The target was an ATP-binding protein from Gilvimarinus.

Target sequence: MQYRLYRPRELDDLSARLAALVEAGELPEALVSDIMVIVDELLSNLLKYGGGSFLNIELQRENETIELLCRDDGSPFNPLKNERPNLDLPIEQREIGGLGIELILTLTARQHYWREREYNRLLLTLPIPQ

Starting nanobody (VHH), numbered sequentially along the chain: QVQLVESGGGSVQAGGSLRLSCAASGSVYSIDNAGWYRQAPGKQRELVAAITSRDYTYYADFVKGRFTISRDNAKNTVYLQMNSLKPEDTAVYYCKADIGLLERPGGVYYYWGQGTQVTVSS

Predicted complex (target, then binder):
Amino acid sequence: MQYRLYRPRELDDLSARLAALVEAGELPEALVSDIMVIVDELLSNLLKYGGGSFLNIELQRENETIELLCRDDGSPFNPLKNERPNLDLPIEQREIGGLGIELILTLTARQHYWREREYNRLLLTLPIPQ
Amino acid sequence: QVQLVESGGGSVQAGGSLRLSCAASGSVYSIDNAGWYRQAPGKQRELVAAITSRDYTYYADFVKGRFTISRDNAKNTVYLQMNSLKPEDTAVYYCKADIGLLERPGGVYYYWGQGTQVTVSS
């Protein structure tokens, strides 16, 4: 399954498409909210400061995992290195890595970022529950 | 400039309920992601629940079905409703949020609250 998002309202359409995959037996129901959390974070980052116009996602089922392939046309940005310091606080009160990256790391077993010429690429591996 | 202030902690008997609040004050433009962590004595801080900017939620397995995260953007406040509490839920609970600042549009900054104690007696 491939889907392209341009704006936040399309998250509702993605949610409906994931529900259809669950009904078809192609996606474990338990992963729907996990995928939506991840895609919401990636799209929010892109639109807020990435300067891009779209986020493309692809779901591929492997034997024990769902592979989530992401591509966007934003400026180079590795979400796994999300270091936005709070300049209003002393450095010892600033958290390295936000809640968004922690959610990605919590929900996925493997993460791989690379930059193609004009695109950010992110491969996320979601384990299929039991 | 920005502070996250937790409230609503306290002591309760097992089976009881508590509602935690985390209010963001200062030059807040938006709360994006928000979450609750807990830390029991001698243990590492662990993520309990989170809510995204579009209200998608995450719950740790040890709290699914018992806790509910929510938020009120008009009040810049995040909530954790804790039901069916167990002694194992005893911990200091911390709020963490990704905050957009009024004076720096397009930037997102990370803040922690000071923590609030939750004690569940058997």

All structures and outcomes were computed rather than measured, with the effect of each edit inferred from the predicted interface.

The first variant changed the binder's T to I at position 57 in CDR2 and D to F at position 98 in CDR3, and was predicted to bind far worse than the starting sequence. T57 had only grazed target S33 and V37, whereas D98 had hydrogen-bonded to the backbone of target L99. Phenylalanine cannot make that side-chain bond, a plausible cause, although the variant could not be placed reliably and neither edit was isolated. The starting design remained the parent sequence.

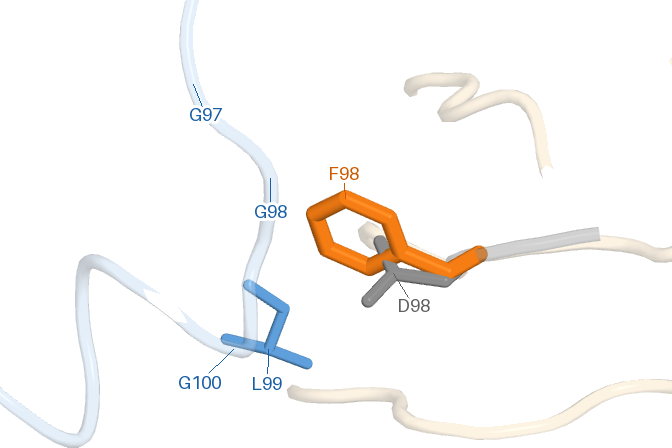
D to F at position 98, overlaid on the earlier pose near target G97 to G100, with the old side chain gray, the new one orange and target residues blue. Each close-up shows one of several predicted models, with close polar atoms joined by dashes; the text follows the consensus of the predictions, so the two can differ.

Changing G to A at position 106 and Y to V at position 109, both in CDR3, left predicted binding about the same. Position 106 gave up marginal contact with target K48 and Y49, position 109 no longer rested on target N86, and binder Y110 lost its packing against target E95. These contacts appeared dispensable, and the edits were not kept.

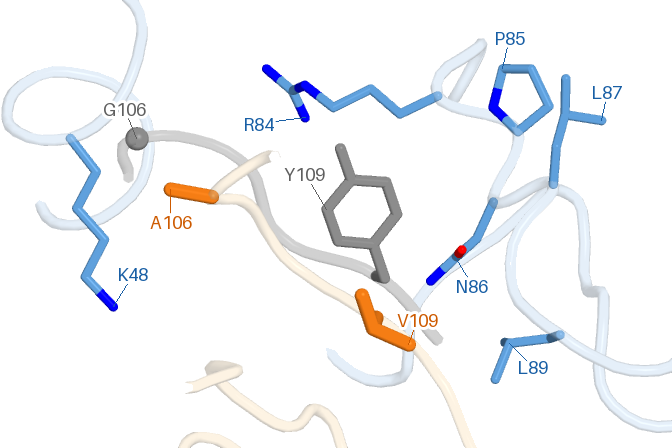
Y to V at position 109 and G to A at position 106, with target K48, R84 and N86.

A variant with A to L at position 50 and R to V at position 54, both in CDR2, was a far poorer predicted binder and was discarded. In the parent sequence, A50 lay against target L103, while R54 reached target P8, L11 and D40. Leucine may have crowded the first site, or valine may have fallen short of the second, but the modelled complex was too uncertain to tell.

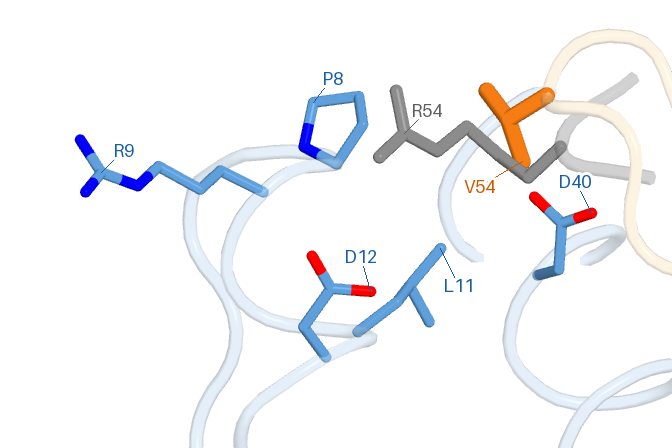
R to V at position 54, with target P8, L11 and D40.

With T to H at position 52 and Y to L at position 56, the nanobody was predicted to bind far worse, and the parent sequence stood. T52 had packed against target V37 and hydrogen-bonded to target D40; H52 kept these contacts and added target E41. L56, like the tyrosine, lay against target M36, V37 and D40. The contacts of these CDR2 residues did not explain the decline.

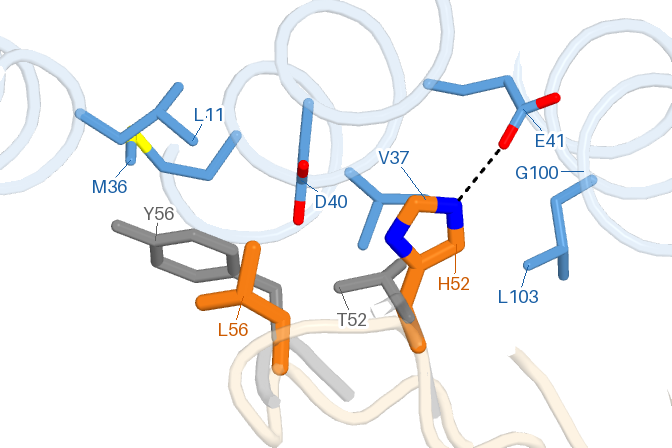
Y to L at position 56 and T to H at position 52, with target M36, V37, D40 and E41.

The single edit Y to A at position 110 in CDR3 gave a better predicted binder. The tyrosine had hydrogen-bonded to target N82 and covered target loop residues E95, G97 and G98. Alanine stayed against E95 and formed a backbone-to-backbone hydrogen bond with it, while binder V108 paired similarly with target G97 and binder D98 packed against that glycine. Removing the ring probably let the backbones approach, outweighing the lost contacts of binder Y37 with target L99 and binder K96 with target G97. This variant became the parent sequence.

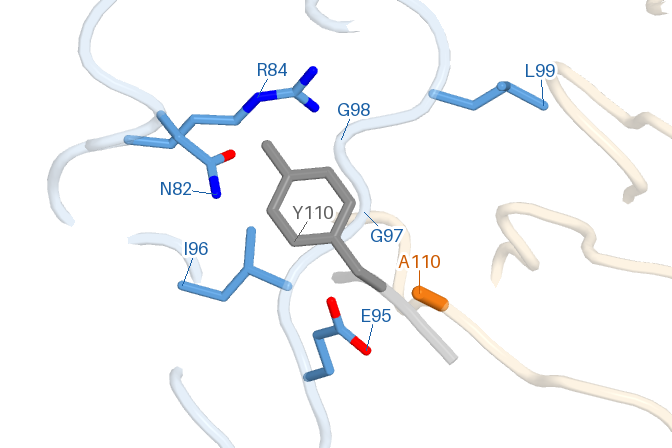
Y to A at position 110, with target N82 and the stretch from E95 to L99.

Next, N to D at position 33 in CDR1 was combined with G to E at position 100 in CDR3, and the variant was predicted to bind better. Position 33 stayed against target L99 but exchanged a hydrogen bond to target E41 for one to the backbone of target G100. The new bond may have offset the nearby like charge of E41. Binder position 100 had no persistent contact before or after, but its contribution could not be separated. Both edits were carried forward.

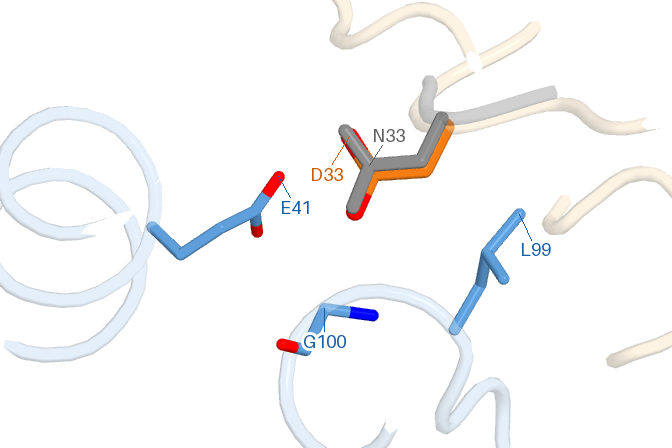
N to D at position 33, with target E41, L99 and G100.

Pairing Y to G at position 56 with R to F at position 104 produced a much poorer predicted binder, which was dropped. Y56 had spanned target helix residues L11, M36, V37 and D40, whereas glycine scarcely reached V37. In CDR3, position 104 traded a salt bridge with target E92 for packing against target I91. Either loss could have mattered, and a new hydrogen bond from binder Y111 to target R94 did not compensate.

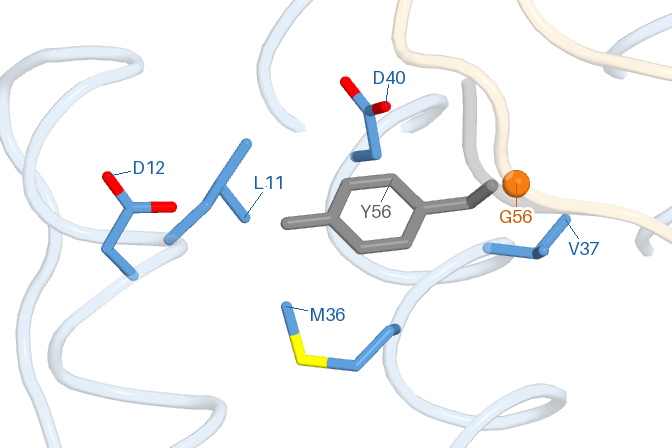
Y to G at position 56, with target L11, M36, V37 and D40.

The variant carrying G to N at position 35 in CDR1 and D to L at position 98 was predicted to bind far worse and was set aside. G35 had made only glancing contact with target L99. D98 had rested on target G97 and hydrogen-bonded to the backbone of target G98 and L99. No dependable complex emerged, but a carboxylate suits exposed backbone amides in a way that leucine cannot. Crowding at position 35 was also possible.

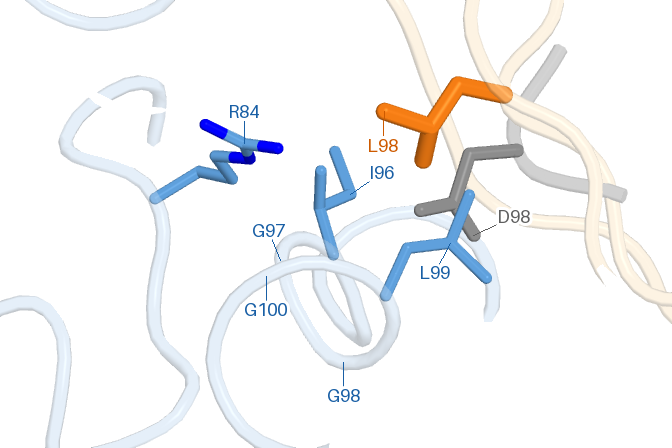
D to L at position 98, with target G97, G98 and L99.

Editing T to V at position 52 and D to G at position 98 made the nanobody a far poorer predicted binder. Valine packed against target V37, D40 and E41 but lacked the hydroxyl that had bonded to D40. Glycine lost the aspartate's bonds to the backbone of target G98 and L99. Binder R54 and Y56 also stopped packing against target D40, although binder S53 gained a hydrogen bond to it. Removing the polar groups probably caused the decline, and neither edit was kept.

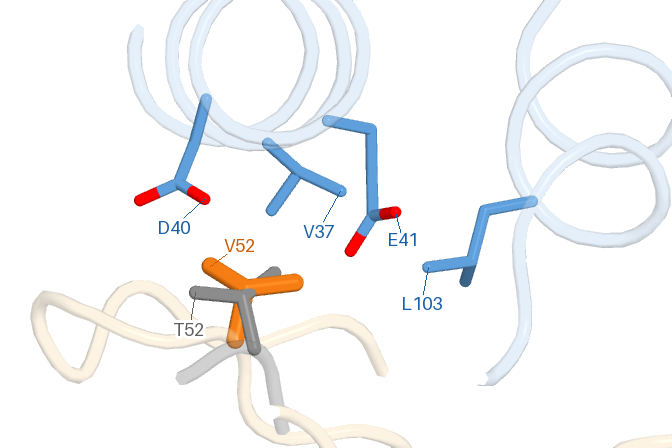
T to V at position 52, with target V37, D40, E41 and L103.

When Y to G at position 56 was joined by A to D at position 110, the variant was predicted to bind much worse and was not retained. Glycine again left the target's helical patch largely uncovered. D110 bonded to the backbone of target G98, but the backbone pairings of binder positions 110 and 108 with target E95 and G97 disappeared. The repeated decline with G56 suggested that the tyrosine mattered, although that edit was never tested alone.

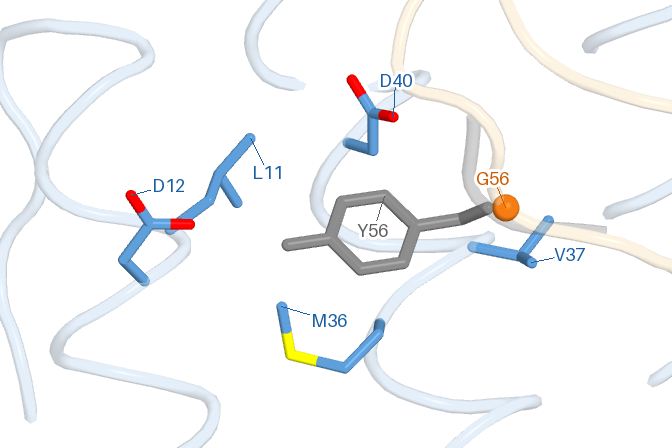
Y to G at position 56, beside target L11, D12, M36, V37 and D40.

The combination of D to E at position 32 in CDR1 and R to H at position 54 was predicted to bind better. H54 kept the arginine's packing against target P8 and D40, added target L11, and hydrogen-bonded to D40 through both backbone and side chain. Position 32 lost its salt bridge to target K48, which paired instead with binder E100. A closer fit of the histidine ring, the rearranged charges, or both may have helped. These edits entered the parent sequence.

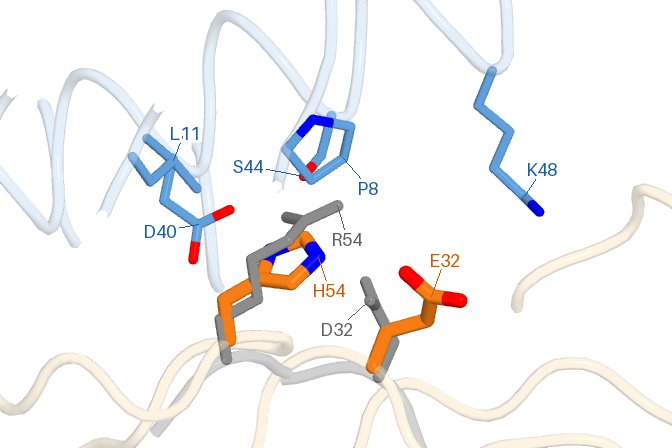
R to H at position 54 and D to E at position 32, with target P8, L11, D40 and K48.

On its own, T to V at position 57 made no appreciable difference to predicted binding and was not adopted. Both side chains merely brushed target S33 and V37, suggesting that the hydroxyl contributed little at this edge of the interface.

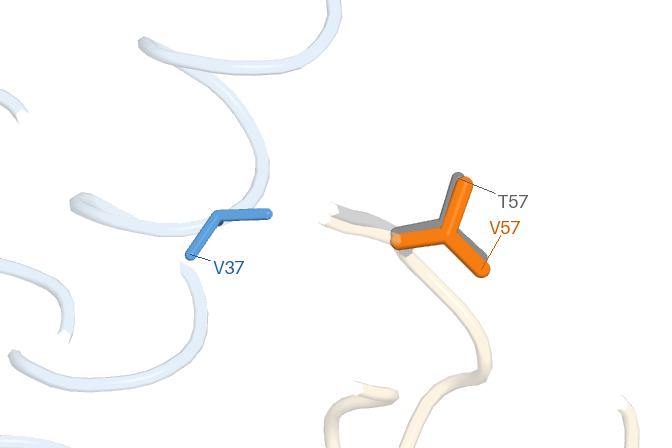
T to V at position 57, with target V37.

A variant with A to M at position 34 in CDR1 and V to A at position 108 was predicted to bind about as well as the parent sequence, which stayed unchanged. Position 34 remained at the fringe of target L99. A108 lost packing against target K48 but preserved the backbone bond with target G97, which may have mattered more than the side chain. Binder E32 also gained a salt bridge to target K48 and a hydrogen bond to target Y49, without net benefit.

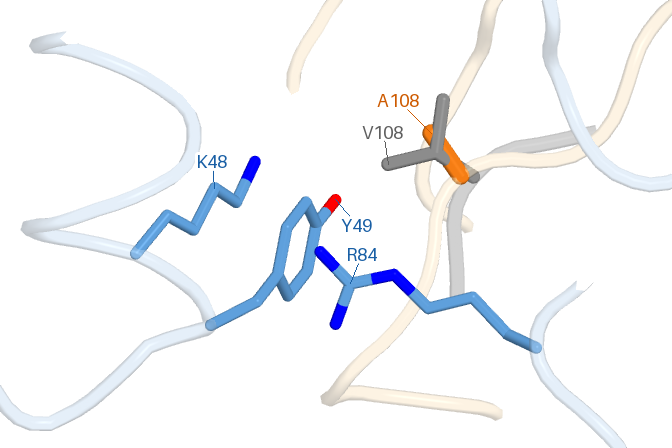
V to A at position 108, with target K48, Y49 and R84.

Changing T to Y at position 57 yielded a comparable predicted binder. Even the large ring only skimmed target S33 and V37, and new packing of binder R104 against target L89 brought no evident gain. The edit was not kept, but this tolerance pointed to position 98 as the likelier source of the first variant's decline.

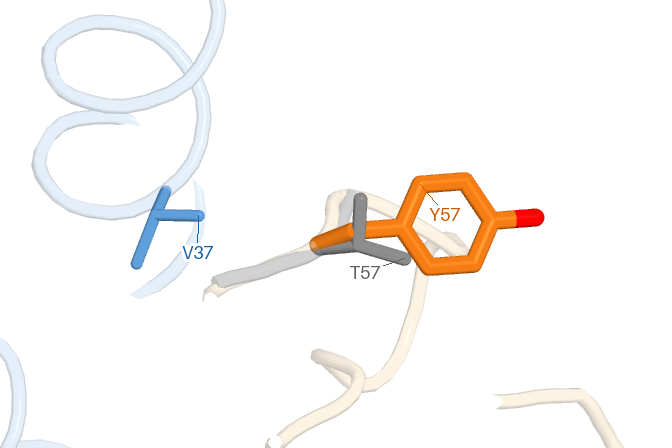
T to Y at position 57, with target V37.

After the single edit G to R at position 35, the nanobody was predicted to bind far worse. Arginine pressed against target L99, which glycine had hardly reached, and the binder shifted. Binder A50 moved from target L103 to L99, binder D33 lost its bond to target G100, and binder D98 no longer packed against target G97. The original arrangement apparently had no room for a long, charged side chain here, and glycine was retained.

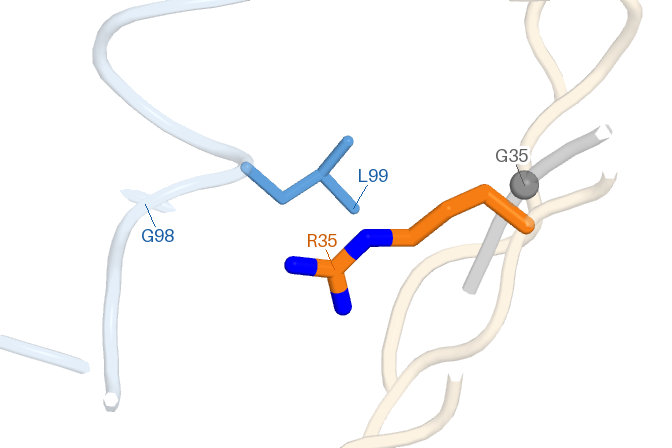
G to R at position 35, with target G98 and L99.

Together, S to R at position 53 in CDR2 and R to H at position 104 left predicted binding essentially level. S53 had lightly touched target D40 and S44, and arginine brought a like charge near target K48. H104 gave up the arginine's packing against target D88 and found no stable partner. Neither position appeared central, and the edits were not carried forward.

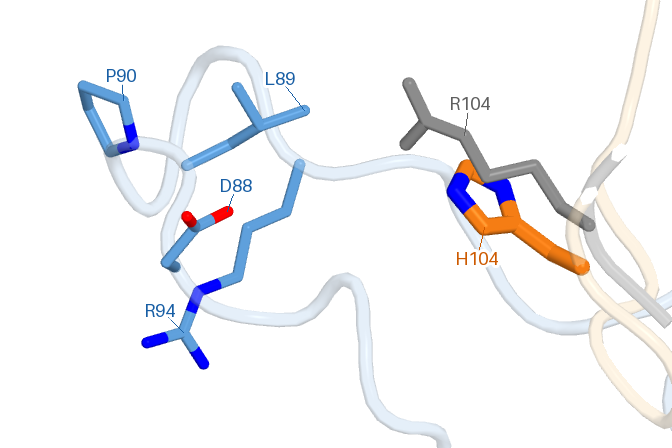
R to H at position 104, with target D88, L89, P90 and R94.

The best design overall carried D to E at position 32, N to D at position 33, R to H at position 54, G to E at position 100 and Y to A at position 110. It was predicted to bind far better than the starting nanobody, and its interface was modelled with confidence.

Final sequence: QVQLVESGGGSVQAGGSLRLSCAASGSVYSIEDAGWYRQAPGKQRELVAAITSHDYTYYADFVKGRFTISRDNAKNTVYLQMNSLKPEDTAVYYCKADIELLERPGGVYAYWGQGTQVTVSS

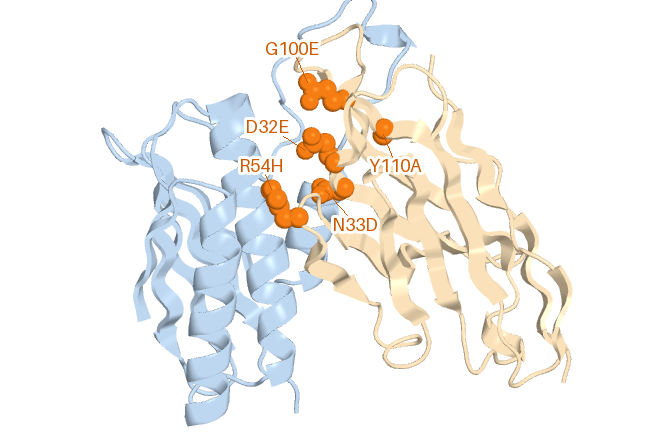
The whole final complex, with the target pale blue, the binder pale orange and side chains that differ from the start as orange spheres.

Against the target's helices, the predictions favored a CDR2 that combined nonpolar packing with hydrogen bonds to target D40. This meant a small hydroxyl-bearing residue at binder position 52, histidine at 54 against target P8 and L11, and tyrosine at 56 across target L11, M36 and V37. Binder A50 and Y58 covered the patch around target L103, and framework Y37 bonded to target E102, although none of these positions was tested alone.

Along the target's glycine-rich stretch from E95 to G100, the predictions favored close approach to the backbone. Binder D33 and D98 supplied hydrogen-bond acceptors, while alanine at 110, the only edit isolated as an improvement, appeared to let CDR3 pair with the target loop. Nearby, acidic binder E100 matched target K48. The predictions disfavored arginine at binder position 35, as well as variants that replaced D98, T52 or Y56, though the latter evidence came from paired edits. The changes tried at binder positions 34, 53, 106, 108 and 109, and valine or tyrosine at 57, offered little predicted gain.